# An antibody Fv against a helical face of a PIN domain

The binder covers a largely helical surface of a bacterial PIN domain-containing protein, where hydrophobic side chains lie among charged ones, bordered by an acidic loop and short strands. Structures and effects on binding alike come from a computer model's assessment, not from measurement.

Target sequence: MYRRIFLDANVIADIYDHNRPLYAQSKKALLYLSDNDNIKLFTSCDIITTLYYIFSKNDKSKALEAIMQINTLCQVVKFGNDEVMQSCILMKNNSNYKDLEDTIQYVMAKKVECDLILSNDKGFVSEDIKLMSTVEFSKNIE

Starting Fv: VH: EVTLKESGPALVKPTQTLTLTCTFSGFSLSEEGYIDGWIRQPPGKALEWLANILSNDFKIYNPSLKNRLTISKDTSKNQVVLTMTNMDPVDTATYYCARRRGFRRIVWGQGTMVTVSS VL: DIQMTQSPSSLSASVGDRVTITCLASEDIIFFVAWYQQKPGKAPKLLIYAASNLDSGVPSRFSGSGSGTDYTLTISSLQPEDFATYYCQQIYSINLTFGGGTKVEIK

Binder residues are marked HC (heavy chain) or LC (light chain), and unmarked residues belong to the target. Numbering runs sequentially along each chain rather than following an antibody scheme.

## The light-chain aromatics and the target helices

Candidate 1 combines LC I29→F, LC F31→M and LC Y92→F, and scores far below the starting design, which remains the running best. In CDR-L1, LC F31 lies against target I15, Y23 and K27; methionine reaches L31 but leaves Y23. LC F92, lacking a hydroxyl, loses the hydrogen bond to the K62 backbone, while LC F29 leans on K62. HC F103 also loses L30 and L31. Lost aromatic packing is a plausible cause, though no change is isolated.

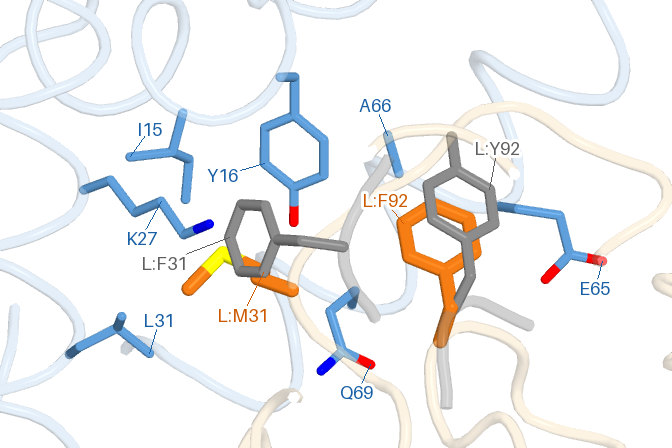
LC Y92→F and LC F31→M, with old side chains in gray, new ones in orange, and target residues including I15, Y16, K27 and E65 in blue. Dashes in these pictures mark polar contacts in a single prediction; a bond that most other predictions lack is treated as absent in the text.

Candidate 2, with HC I35→Y, LC F32→V and LC Y92→I, is predicted to destabilize the complex severely. It removes two rings that rest on target Y16, with LC F32 also covering Q69 and LC Y92 covering E65 and A66. Smaller, branched residues may not fill that space, but the variant cannot be placed reliably.

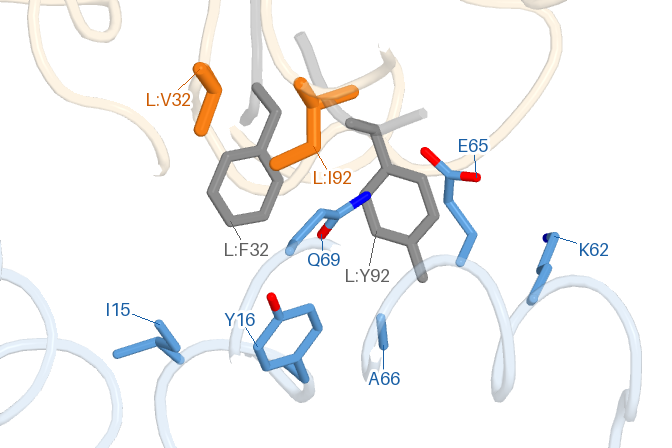
LC Y92→I and LC F32→V beside target Y16, E65, A66 and Q69.

Pairing HC I35→Y with LC Y92→Q, candidate 3 scores far below the running best. HC Y35 meets target T72 as isoleucine does. LC Q92, however, only grazes E65 and Q69, giving up Y16, A66 and the bond to K62. New salt bridges elsewhere do not compensate, which suggests that the ring matters here.

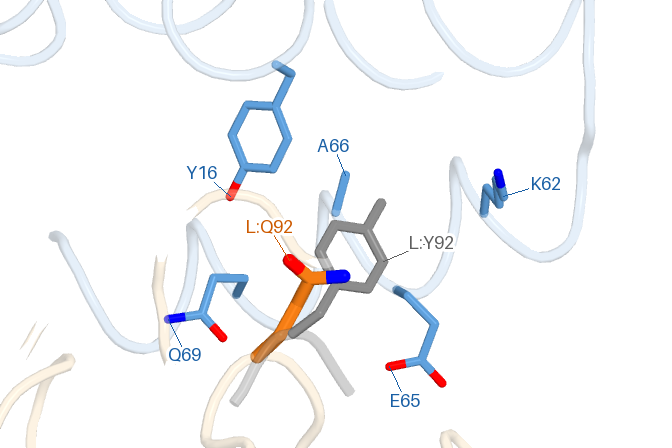
LC Y92→Q with target Y16, K62, E65, A66 and Q69.

## Where CDR-H3 meets the light-chain loops

Candidate 4 carries HC G102→Y, LC I30→V and LC A50→G, and the predicted destabilization is large. In the running best, HC G102 skims target T72 and L73, LC I30 touches Y16, and LC A50 sits on L31. Crowding at the first site and trimming at the others could both hurt, but the variant's binding geometry is uncertain.

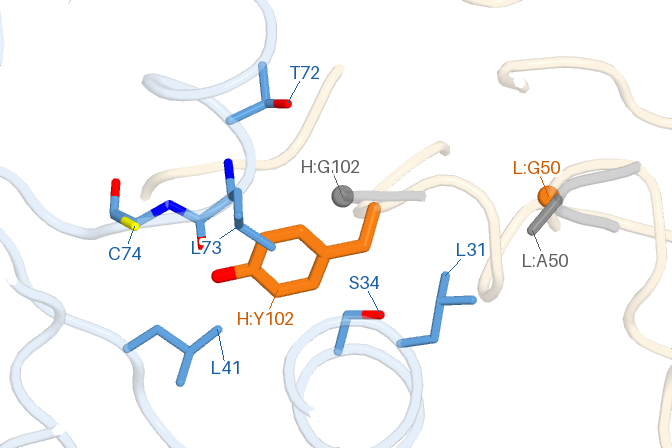
HC G102→Y and LC A50→G, overlaid on the earlier design's pose, near target L31, T72 and L73.

With HC G102→N, LC F31→W and LC F32→S, candidate 5 scores far below the running best. It again replaces the glycine and removes the ring that covers target Y16 and Q69. No dependable structure emerges to show which change is responsible.

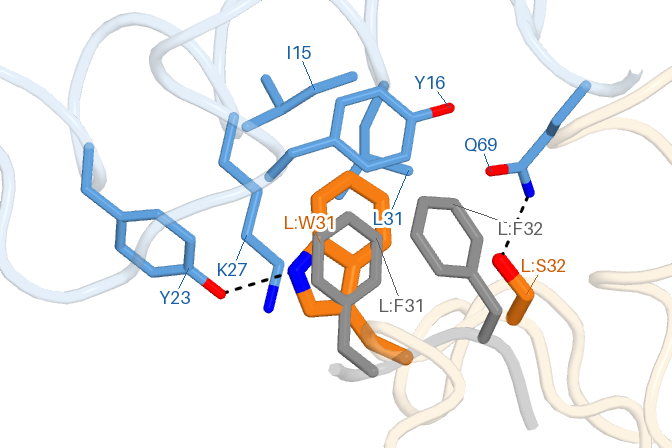
LC F31→W and LC F32→S among target I15, Y16, Y23, K27 and Q69.

HC R101→H and LC F31→L, in candidate 6, are predicted to destabilize the complex greatly. HC R101 only brushes target D37 and I39, so suspicion falls on losing the ring against I15, Y23 and K27. The new contacts are too uncertain to confirm this.

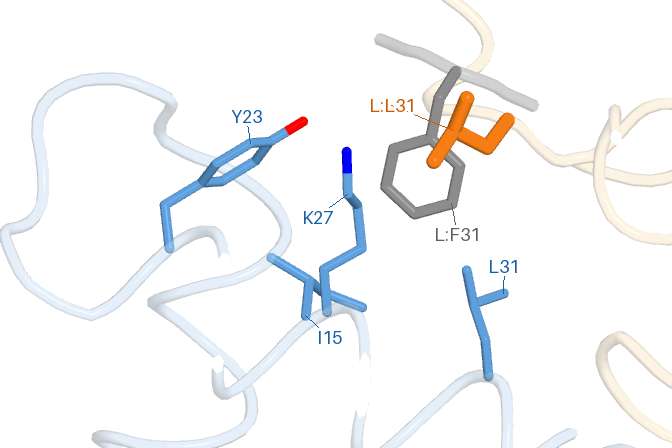
LC F31→L facing target I15, Y23, K27 and L31.

Candidate 7 brings HC N56→Y, HC R101→K and LC I94→A, and scores above the running best, so all three carry forward. Neither new HC residue holds a steady contact. LC A94 gives up target M68 but keeps its backbone hydrogen bond to E65. The LC Y92 backbone gains a bond to Q69, while HC F103 loses I15 and L30. These mixed shifts do not explain the gain.

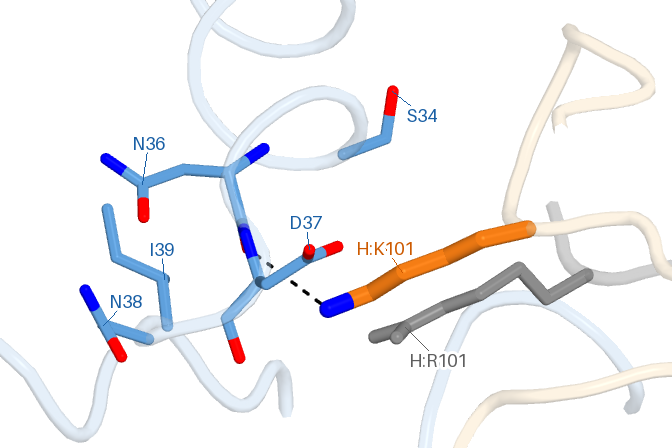
HC R101→K near target N36, D37 and I39.

## CDR-L1 and the charged rim

Candidate 8, LC F31→D with LC S93→R, scores far below the new running best. LC D31 forms a hydrogen bond to target Y23 and a salt bridge with K27, but loses the ring's packing on both and on I15. LC R93 stays against E65 without serine's hydrogen bond. The polar contacts probably cannot repay the lost hydrophobic cover and the cost of stripping water from a charge.

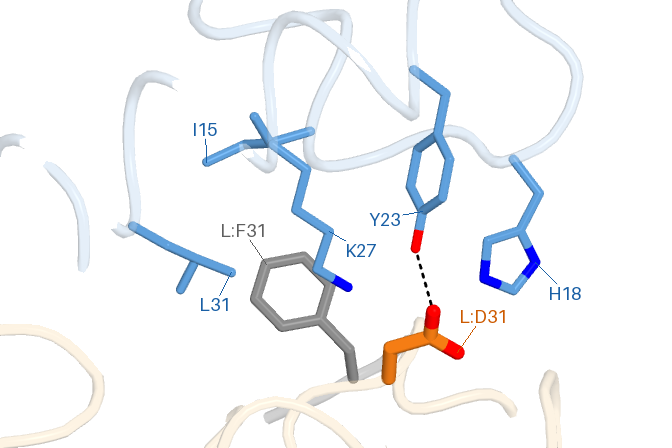
LC F31→D with target I15, H18, Y23, K27 and L31.

In candidate 9, HC E32→Y and HC R104→D are predicted to destabilize the complex. HC Y32 reaches target Q75, whereas the glutamate has no steady partner. But HC R104's salt bridge with D35 becomes an encounter between negative charges, and neighboring HC F103 slips off L31 and S34. Repulsion likely outweighs the added packing.

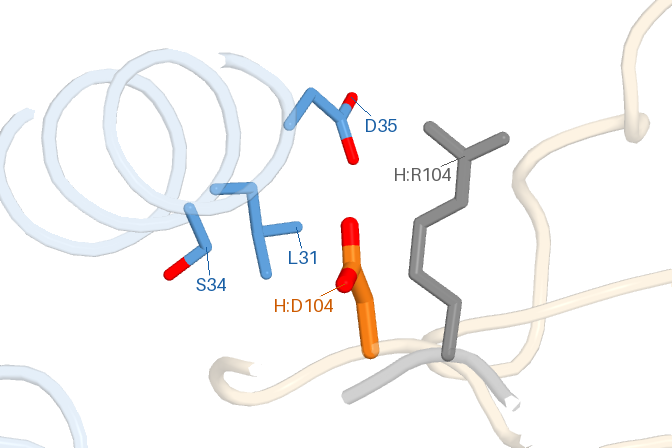
HC R104→D opposite target L31, S34 and D35.

Candidate 10 joins HC E32→I to LC F31→W and is predicted to stabilize the complex, becoming the running best. HC I32 gains contact with target Q75. LC W31 keeps I15, Y23 and K27, adds L31, and hydrogen-bonds to the I15 backbone. An indole, with its broad face and NH donor, seems well suited here, although the credit is shared. Tryptophan also appears in candidate 5, so the accompanying changes probably caused that drop.

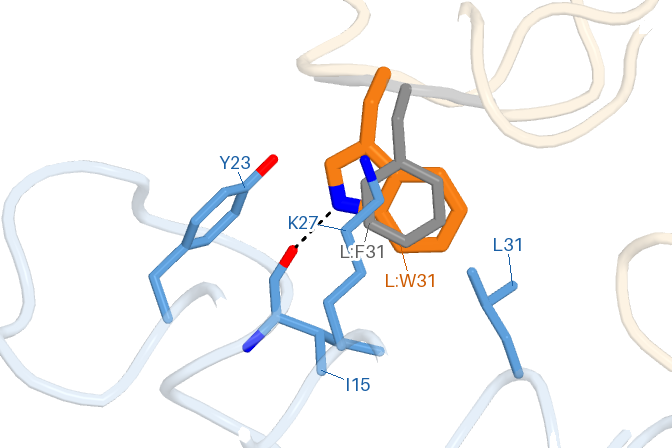
LC F31→W against target I15, Y23, K27 and L31.

## The heavy-chain loops and CDR-L3

HC S55→W plus LC Y92→F, candidate 11, scores above the running best and replaces it. Where serine has no lasting contact, HC W55 lies on target Q75 and hydrogen-bonds to the T72 backbone. Nearby, HC I32 gains F42 and HC E31 pairs with K40. LC F92 loses hydrogen bonds to K62 and Q69 but retains its packing. Given candidate 1, phenylalanine may be merely tolerated, with the gain coming from the wider HC footprint.

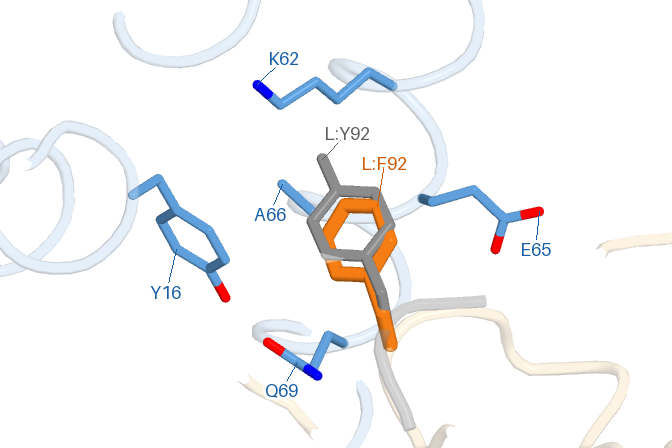
LC Y92→F beside target Y16, K62, E65, A66 and Q69.

Candidate 12 makes the changes HC F103→M and LC A50→Q, and scores far below the running best. HC F103 nestles among target L30, L31, S34, Q69 and L73, spanning two helices, whereas methionine makes only glancing contacts. LC Q50 still meets L31, so the missing ring is the likelier cause.

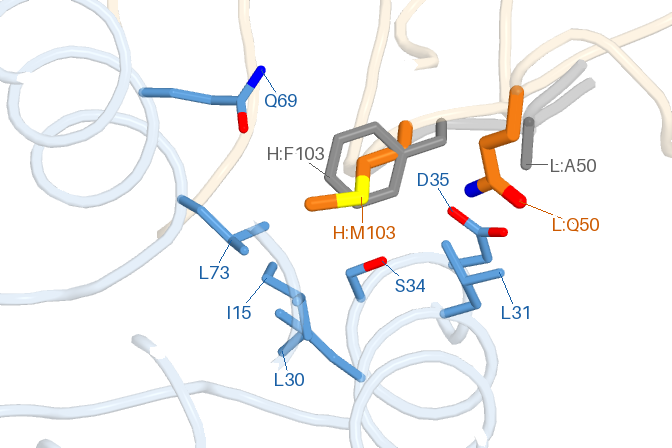
HC F103→M and LC A50→Q amid target L30, L31, S34, Q69 and L73.

Candidate 13, HC I35→L with HC L54→I, scores about level with the running best and is not kept. HC L35 loosens on target T72, while HC I54 maintains contact with it, and HC Y56 settles against N71. This patch appears to tolerate swaps between similar aliphatic residues.

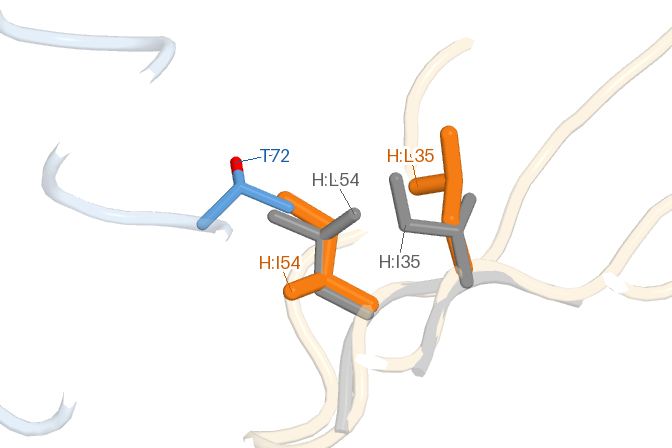
HC L54→I and HC I35→L around target T72.

HC Y34→D, HC R105→G and LC S52→D leave predicted stability about unchanged in candidate 14, and the running best stays. HC Y34's hydrogen bond and HC R105's salt bridge to target D37 both vanish, and LC position 52 has no steady contact either way. HC F103 regains I15 and LC Y49 bonds to D35. Either these gains compensate or the D37 contacts contribute little.

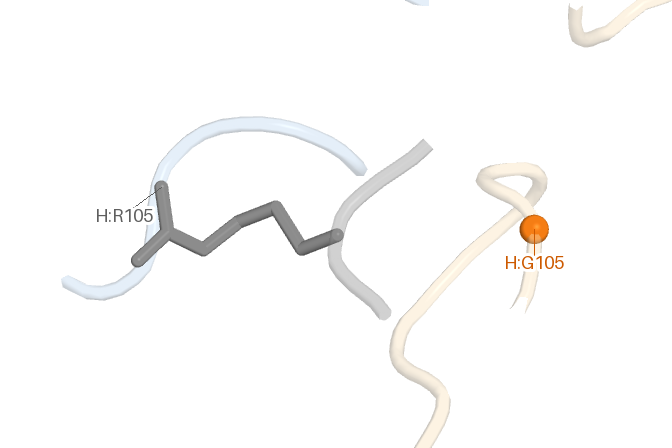
HC R105→G, with the old binder overlaid on the new pose and no target residue close enough to draw.

## The whole interface

Candidate 11 is the best overall and scores far above the start. It carries HC E32→I, HC S55→W, HC N56→Y, HC R101→K, LC F31→W, LC Y92→F and LC I94→A.

Final Fv: VH: EVTLKESGPALVKPTQTLTLTCTFSGFSLSEIGYIDGWIRQPPGKALEWLANILWYDFKIYNPSLKNRLTISKDTSKNQVVLTMTNMDPVDTATYYCARRKGFRRIVWGQGTMVTVSS VL: DIQMTQSPSSLSASVGDRVTITCLASEDIIWFVAWYQQKPGKAPKLLIYAASNLDSGVPSRFSGSGSGTDYTLTISSLQPEDFATYYCQQIFSANLTFGGGTKVEIK

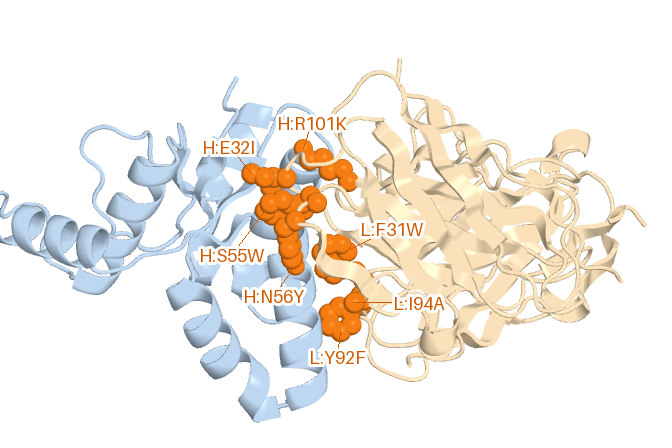
The final complex, with the target in pale blue, the binder in pale orange, and side chains that differ from the start as orange spheres.

The predictions favor aromatic cover across the target's helices: phenylalanine at HC 103 between L30 and L73, tryptophan at LC 31 over I15 and Y23, and rings at LC 32 and LC 92 around Y16. They also favor hydrophobic residues at HC 32 and HC 55 reaching Q75, and a positive charge at HC 104 opposite D35. There appears to be more freedom in the aliphatic contacts with T72 and the polar contacts with D37.

Because changes always come in groups, these preferences are inferences. The predictions argue against trading the central rings for aliphatic or polar residues, even when a salt bridge results, against placing an acid beside target D35 and, less certainly, against adding a side chain at HC G102.